Student: The target is the archaeal large ribosomal subunit protein eL30: MNREDIRKELKKILNTGKVYYGVKQARKAIDRGEAKLIIVADNCPEKEEVQNWNIPKIMFDGDGIELGALCGKPFNVSVLTIVDEGEGRLLRMVK

The starting minibinder is: SEEEELLEEYLQEQEYEAMMQLIQRIAENMGPNFYEQYNELFDMDEYEYKEFKAALKKHAKNPKEKKAVDKFFKAFEEDQKEQEQQQ

Backbone model:
């Protein structure tokens, strides 16, 4: 899955859906059964833990600065949790 | 047009990446603990955040760095406020 495909669908998700930022927020969303999909930066400190989570995952080909910028944010994003895709269709691209 | 909107988004992303790299360099110069804190910004509690913010502001050396640090923390605080107001 290339970055441009992720950008297109992620933009729809950010505009019409619901996401959480951060590893702690991802854990909480998974525990609550809200998490549909996670996107993980390649330099995520908790990468080994996150890879073992039973949730569909995109291992993003870029660091947290790049993932943050892709989300339209001027700050580092190590894990992005998708709770509601809205009009986006990123989950089907993983499977 | 759609092409102009995509260009504006790419330019904003480049601007954000440049700002974040500057903030990261300031944190790296403060030591490995601050660099790790920078990478875990979303996961900080209120005390950790206030300490990190105060330390980073103090370490900004010139007007360019001070502006970047101020913009960075303002943007983060606005984003956290939006997240807390979820429906």
């Amino acid at each position: 899955m290339n970055r441009e495909d992720i950008r297109k669908e992620l933009k729809k998700i950010l505009n019409t859906g619901k996401v959480y930022y951060g590893v702690k927020q991802a854990r909480k969303a998974i525990d609550r059964g809200e998490a549909k999909l996670i996107i993980v930066a390649d330099n995520c400190p908790e990468k080994e833990e996150v890879q073992n989570w039973n949730i569909p995952k995109i291992m993003f080909d870029g660091d947290g600065i790049e993932l943050g910028a892709l989300c339209g944010k001027p700050f580092n994003v190590s894990v992005l949790t998708i709770v509601d895709e809205g009009e986006g269709r990123l989950l089907r691209m993983v499977k | 047009s759609e092409e102009e909107e995509l260009l504006e988004e790419y330019l904003q992303e480049q601007e954000y990446e440049a700002m974040m790299q500057l903030i990261q360099r300031i944190a790296e110069n403060m030591g490995p603990n601050f660099y790790e804190q920078y990478n875990e910004l979303f996961d900080m509690d209120e005390y950790e955040y206030k300490e990190f913010k105060a330390a980073l502001k103090k370490h900004a050396k010139n007007p360019k760095e001070k502006k970047a640090v101020d913009k960075f923390f303002k943007a983060f605080e606005e984003d956290q406020k939006e997240q807390e107001q979820q429906q």

All structures and binding effects here are a model's predictions, plausible guesses rather than measurements.

In the first round, is glutamate in place of the binder's Phe76 an improvement?

Tutor: No, it's predicted to be a large step backward. Phe76, on the binder's fourth helix, rests against the target's Phe75. With glutamate, the binder can't be placed reliably, presumably because a charged group is a poor partner for that greasy ring.

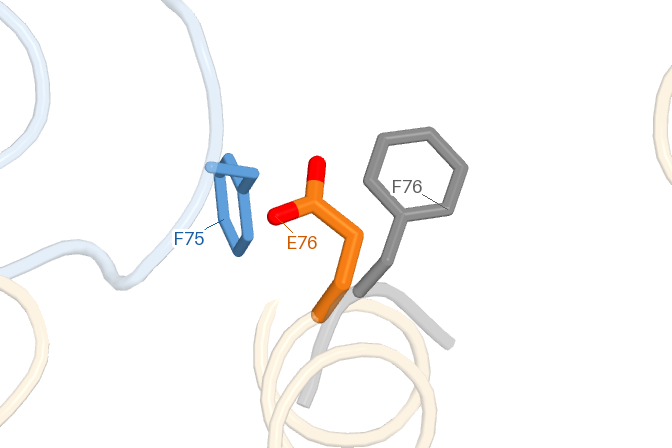
Glutamate in place of Phe76, overlaid on the earlier pose by target Phe75, with the old side chain gray, the new orange and target residues blue. Only one of the repeated predictions is pictured each time, with dashes for its possible hydrogen bonds; a bond that most other predictions lack is treated as absent in the text.

Student: Give me a call on leucine in place of Met20 with aspartate in place of Gln86: keep, cut, or indifferent?

Tutor: Cut; predicted binding worsens. Met20, on the binder's first helix, lies among the target's Ile65, Ala69, Pro74 and Phe75, while Gln86 only grazes target Lys18. The variant's position is uncertain. Branched leucine may fit less well than flexible methionine, but either edit could be responsible.

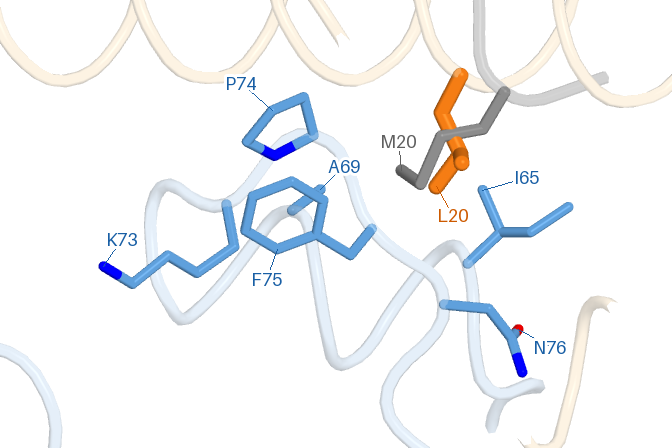
Leucine in place of Met20, with target Ile65, Ala69, Pro74 and Phe75.

Student: Might tryptophan in place of Tyr38 be expected to bind more poorly?

Tutor: No; it should bind better. Tyr38, on the second helix, touches the target's Asn76. Tryptophan keeps that contact and also reaches target Ile65, so its larger ring probably covers more hydrophobic surface. Elsewhere, binder Glu9 gains a salt bridge to target Arg7, though binder Asn39 loses a backbone hydrogen bond. This becomes the baseline.

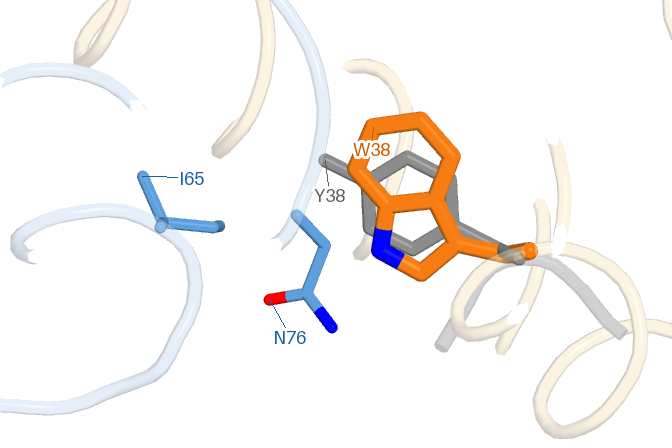
Tryptophan in place of Tyr38, with target Ile65 and Asn76.

Student: Does alanine in place of Met20 strengthen the binder's hold?

Tutor: No, predicted binding gets much weaker, and no dependable arrangement emerges. Alanine's methyl group is likely too short to fill the space methionine occupies between the target's Ile65 and Phe75.

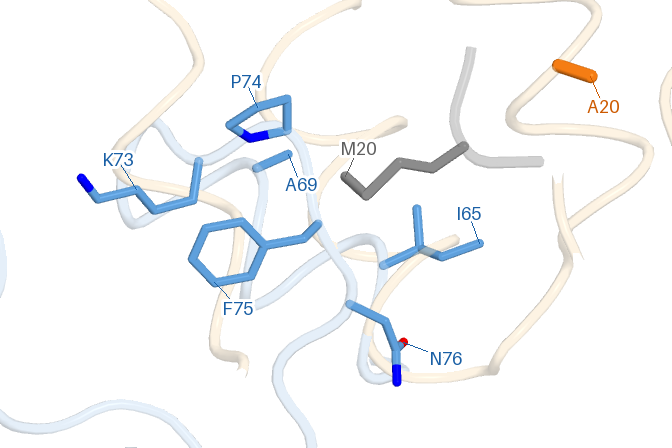
Alanine in place of Met20, overlaid on the earlier pose near target Ile65 and Phe75.

Student: Is methionine in place of Asn39 an improvement on the baseline?

Tutor: No, the model makes it a step backward. Asn39, on the second helix, hydrogen-bonds to the target's Asn76. Methionine touches target Asn43, Pro45 and Asn76 but loses that bond, and salt bridges to target Arg7 and Lys11 also go. Extra contact apparently doesn't repay the lost polar pairings.

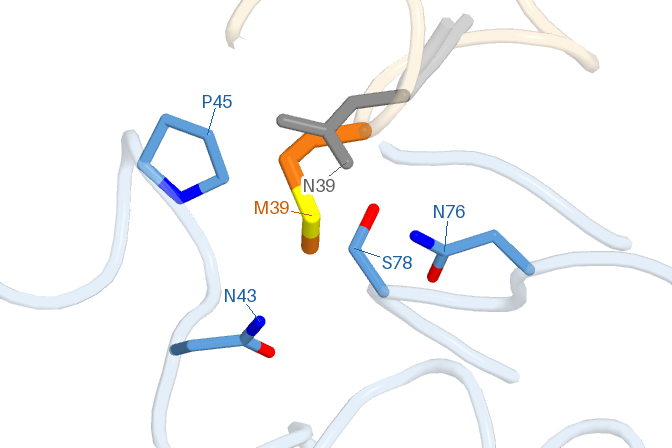
Methionine in place of Asn39, with target Asn43, Pro45 and Asn76.

Student: What's your call on glutamine in place of Tyr10 with tyrosine in place of Phe76?

Tutor: Cut; computed binding worsens. Tyr10, on the first helix, hydrogen-bonds to the target's Glu4 and leans on its Arg7; glutamine holds neither. The new Tyr76 still meets target Phe75. Losing Tyr10's contacts is a plausible cost, but this round can't separate the edits.

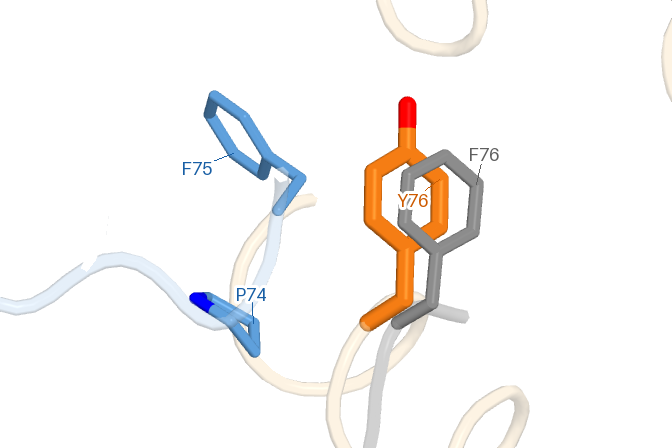
Tyrosine in place of Phe76, with target Pro74 and Phe75.

Student: Might tyrosine in place of Met20 bind more poorly?

Tutor: Yes, far poorer binding is expected. Methionine's hydrophobic contacts give way to a complex the model can't settle. Since alanine also fares badly, the site seems to need a particular shape, and a rigid ring is probably too bulky.

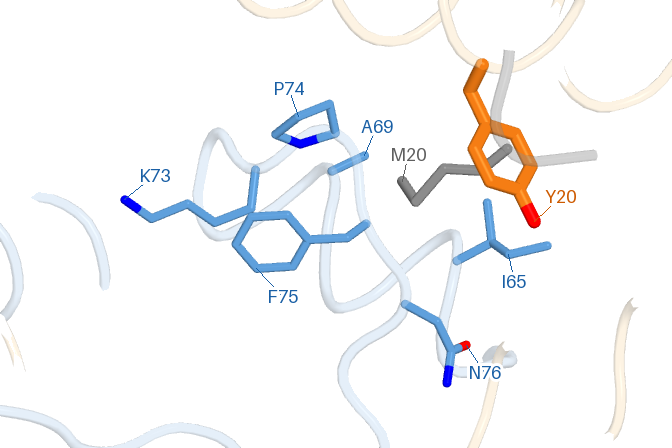
Tyrosine in place of Met20, with target Ile65, Ala69, Pro74 and Phe75.

Student: Do tyrosines in place of both Glu40 and Phe72 strengthen the hold?

Tutor: No, modelled binding gets weaker. On the second helix, Glu40 sits near the target's like-charged Glu46; tyrosine hydrogen-bonds to it instead and touches target Pro45. On the fourth, Phe72 brushes target Pro74, whereas tyrosine meets target Phe75. Both look favorable locally, but binder Glu9 switches from target Arg7 to Lys11, and binder Tyr10 loses its contacts. Those distant shifts may outweigh the gains.

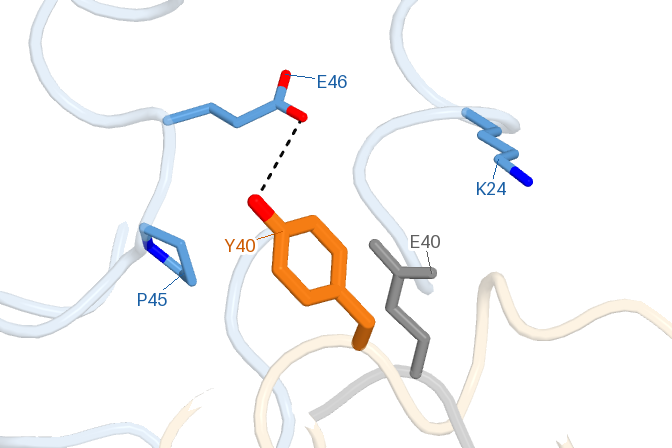
Tyrosine in place of Glu40, with target Lys24, Pro45 and Glu46.

Student: Is asparagine in place of Ala18 with arginine in place of Gln21 an improvement?

Tutor: Yes, a predicted improvement. Both sit on the first helix, where position 18 has no lasting target contact before or after. Arginine keeps Gln21's contact with the target's Ile65 and adds a salt bridge to its Asp63. That charge pairing is the likelier cause, though neither edit is tested alone. Both join the baseline.

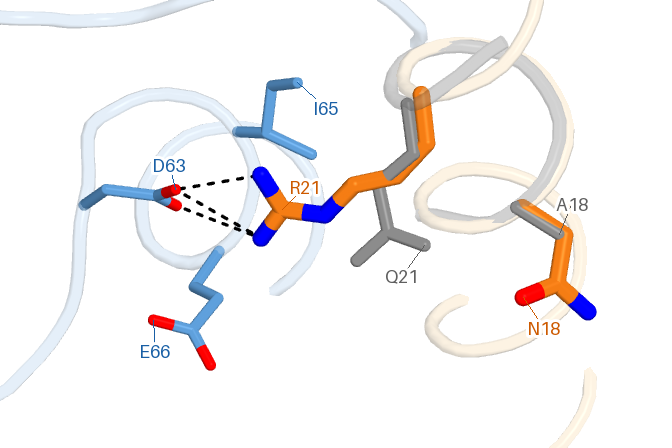
Arginine in place of Gln21 and asparagine in place of Ala18, with target Asp63, Ile65 and Glu66.

Student: Keep, cut, or indifferent on methionine in place of Phe34?

Tutor: Keep; predicted binding improves. Neither residue at this second-helix position steadily touches the target, so direct contact doesn't explain it. However, binder Met20 now reaches the target's Asn76, binder Trp38 gains a backbone hydrogen bond to it, and binder Glu40 meets target Pro45. Perhaps the helices settle differently. Met34 enters the baseline.

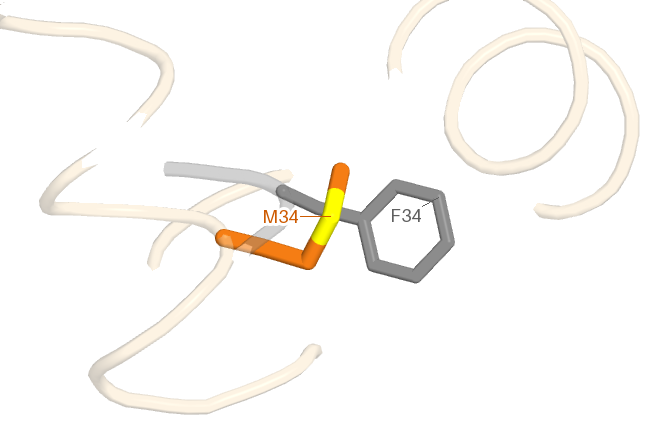
Methionine in place of Phe34, with no target residue near enough to draw.

Student: Would you expect poorer binding with tyrosine in place of Glu17?

Tutor: Yes, much poorer binding is expected. Glu17, on the first helix, lies against the target's Ile65, Glu66 and Ala69. Tyrosine removes the like-charge pairing with Glu66 but loses Ala69, and binder Glu13 parts from target Leu70. The ring may keep the helix from seating closely.

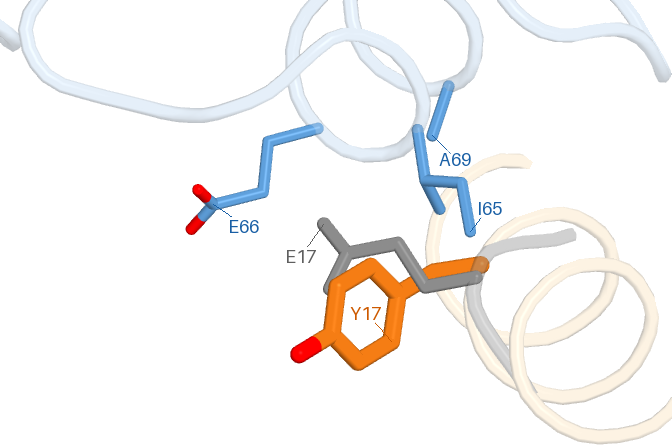
Tyrosine in place of Glu17, with target Ile65, Glu66 and Ala69.

Student: Does glycine in place of Tyr16 tighten the binder's grip?

Tutor: No, computed binding gets much weaker. Tyr16, on the first helix, covers the target's loop at Gly72, Lys73 and Pro74. Glycine keeps none of that, and binder Glu9 and Tyr10 lose contacts too. Besides removing the ring, glycine may loosen the helix.

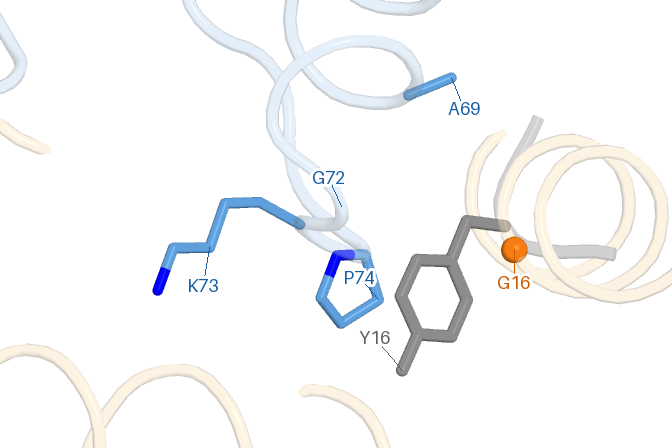
Glycine in place of Tyr16, with target Ala69, Gly72, Lys73 and Pro74.

Student: Does leucine in place of Gln24 improve on the baseline?

Tutor: No, it's a large predicted step backward, leaving the binder's placement in doubt. Gln24, on the first helix, touches the target's Ile65. Leucine would seem a natural partner for isoleucine, so that contact doesn't explain the result.

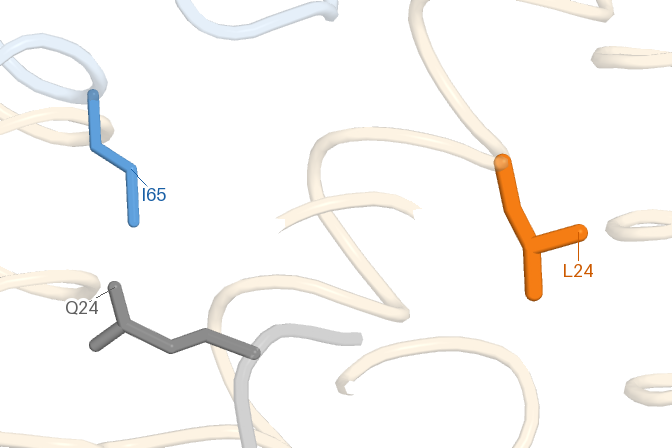
Leucine in place of Gln24, overlaid on the earlier pose near target Ile65.

Student: And your call on glutamine in place of Met20?

Tutor: Cut; predicted binding worsens sharply. Glutamine still touches the target's Ile65, Pro74 and Phe75, and hydrogen-bonds to the backbone of its Asn76. But it loses target Ala69, and binder Trp38 loses its backbone bond. Similar length seems insufficient when a polar amide sits among hydrophobic neighbors.

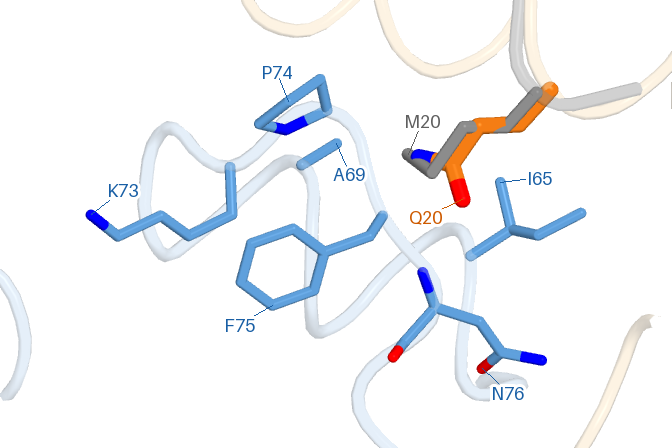
Glutamine in place of Met20, with target Ile65, Ala69, Pro74, Phe75 and Asn76.

Student: Might tyrosine in place of Phe76, on its own, bind more poorly?

Tutor: Yes, poorer binding is expected. The ring still meets the target's Phe75, but the binder contacts that arrived with Met34, at Met20, Trp38 and Glu40, disappear. The added hydroxyl may nudge the packing. As with glutamate, polarity appears unwelcome here, though tyrosine costs less.

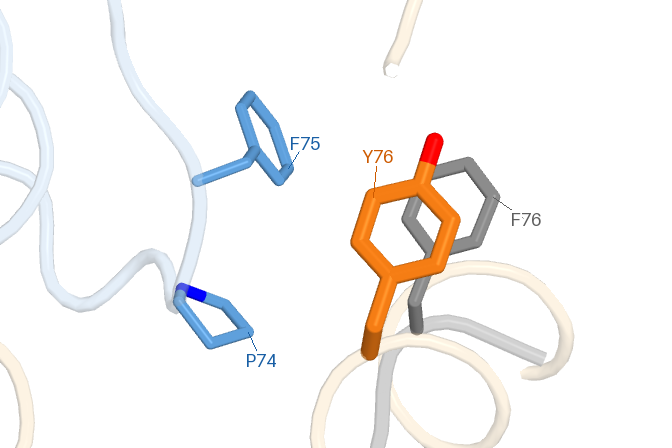
Tyrosine in place of Phe76 near target Pro74 and Phe75, with the old binder overlaid on the new pose.

Student: On the current baseline, does alanine in place of Met20 strengthen binding?

Tutor: No, modelled binding again gets much weaker, with no trustworthy placement. Met20 now spans from the target's Ile65 to its Asn76, and the edits adopted since the earlier attempt apparently can't compensate for emptying that space.

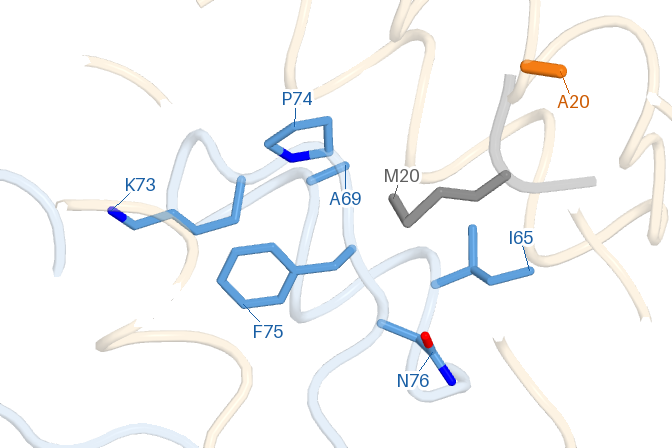
Alanine in place of Met20, overlaid on the earlier pose near target Ile65, Phe75 and Asn76.

Student: Is glutamate in place of Gln12 with tyrosine in place of Phe76 an improvement?

Tutor: No, it's computed as a large step backward. Gln12, on the first helix, skims the target's Gly72, and glutamate loses that touch. Tyr76 still meets target Phe75, with the same losses elsewhere as before. The pair fares worse than Tyr76 alone, suggesting Glu12 adds a cost, though so faint a contact hardly explains it.

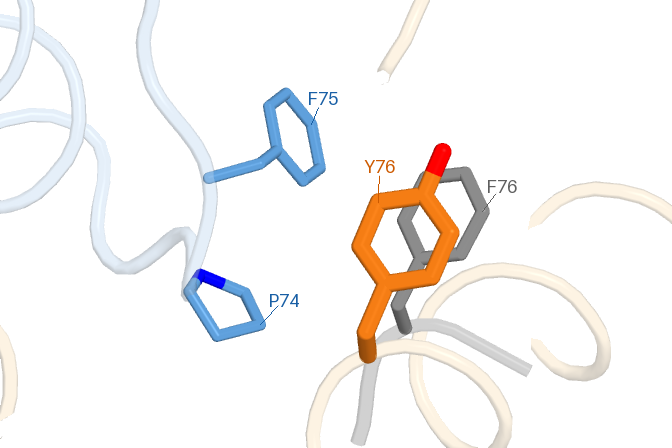
Tyrosine in place of Phe76 near target Pro74 and Phe75, with the old binder superposed on the new pose.

Student: What's the call on glycine in place of Tyr16 with serine in place of Ala75?

Tutor: Cut; predicted binding worsens greatly, and the binder's position becomes unclear. Tyr16's cover over the target loop is removed, while Ala75, on the binder's fourth helix against target Pro74 and Phe75, turns polar. Glycine alone is already very costly, so serine's share is unknown.

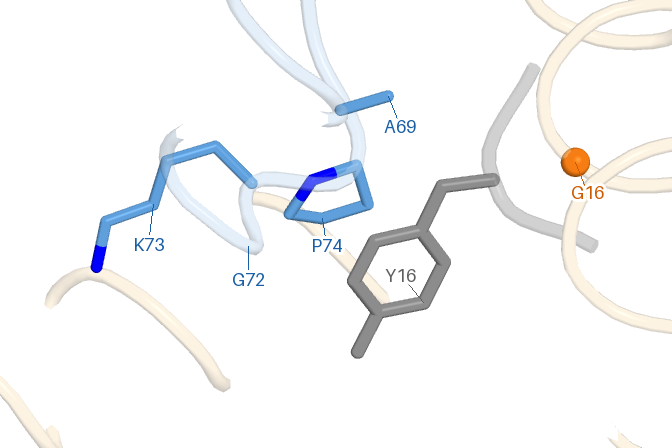
Glycine in place of Tyr16, with target Ala69, Gly72, Lys73 and Pro74.

Student: Which design comes out best overall?

Tutor: The baseline carrying Asn18, Arg21, Met34 and Trp38, which has a confidently modelled interface and is predicted to bind far better than the start: SEEEELLEEYLQEQEYENMMRLIQRIAENMGPNMYEQWNELFDMDEYEYKEFKAALKKHAKNPKEKKAVDKFFKAFEEDQKEQEQQQ

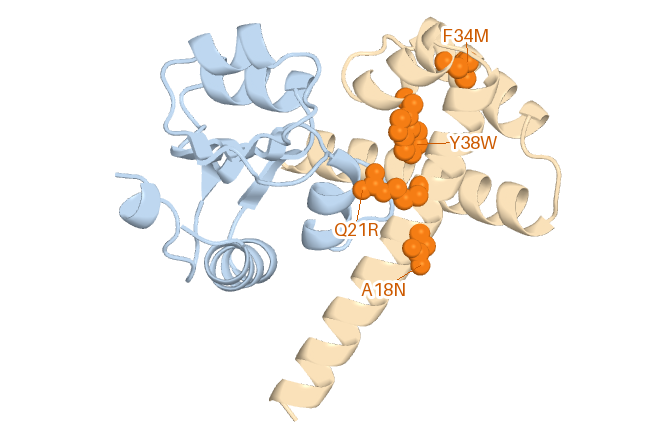
The final complex, with the target pale blue, the binder pale orange and side chains that differ from the start as orange spheres.

Student: What does this target want from a binder?

Tutor: The predictions favor close hydrophobic cover of the target's Ile65, Ala69, Pro74 and Phe75. On the binder, that means slender, nonpolar methionine at 20, phenylalanine at 76, tyrosine at 16 over the target loop, and tryptophan at 38 reaching target Ile65 and Asn76. Methionine at 34 seems to help indirectly.

Around that center, they favor keeping Glu17 and Gln24, along with Asn39. With less certainty, they favor arginine at 21 opposite target Asp63, and tyrosine at 10 beside target Glu4 and Arg7.

They argue against shrinking, enlarging or adding polarity to the binder's Met20, making its Phe76 polar, stripping away Tyr16, or putting a bulky ring at 17. They also caution against trusting an attractive local contact, since several variants gain one while losing others and are predicted to bind worse overall.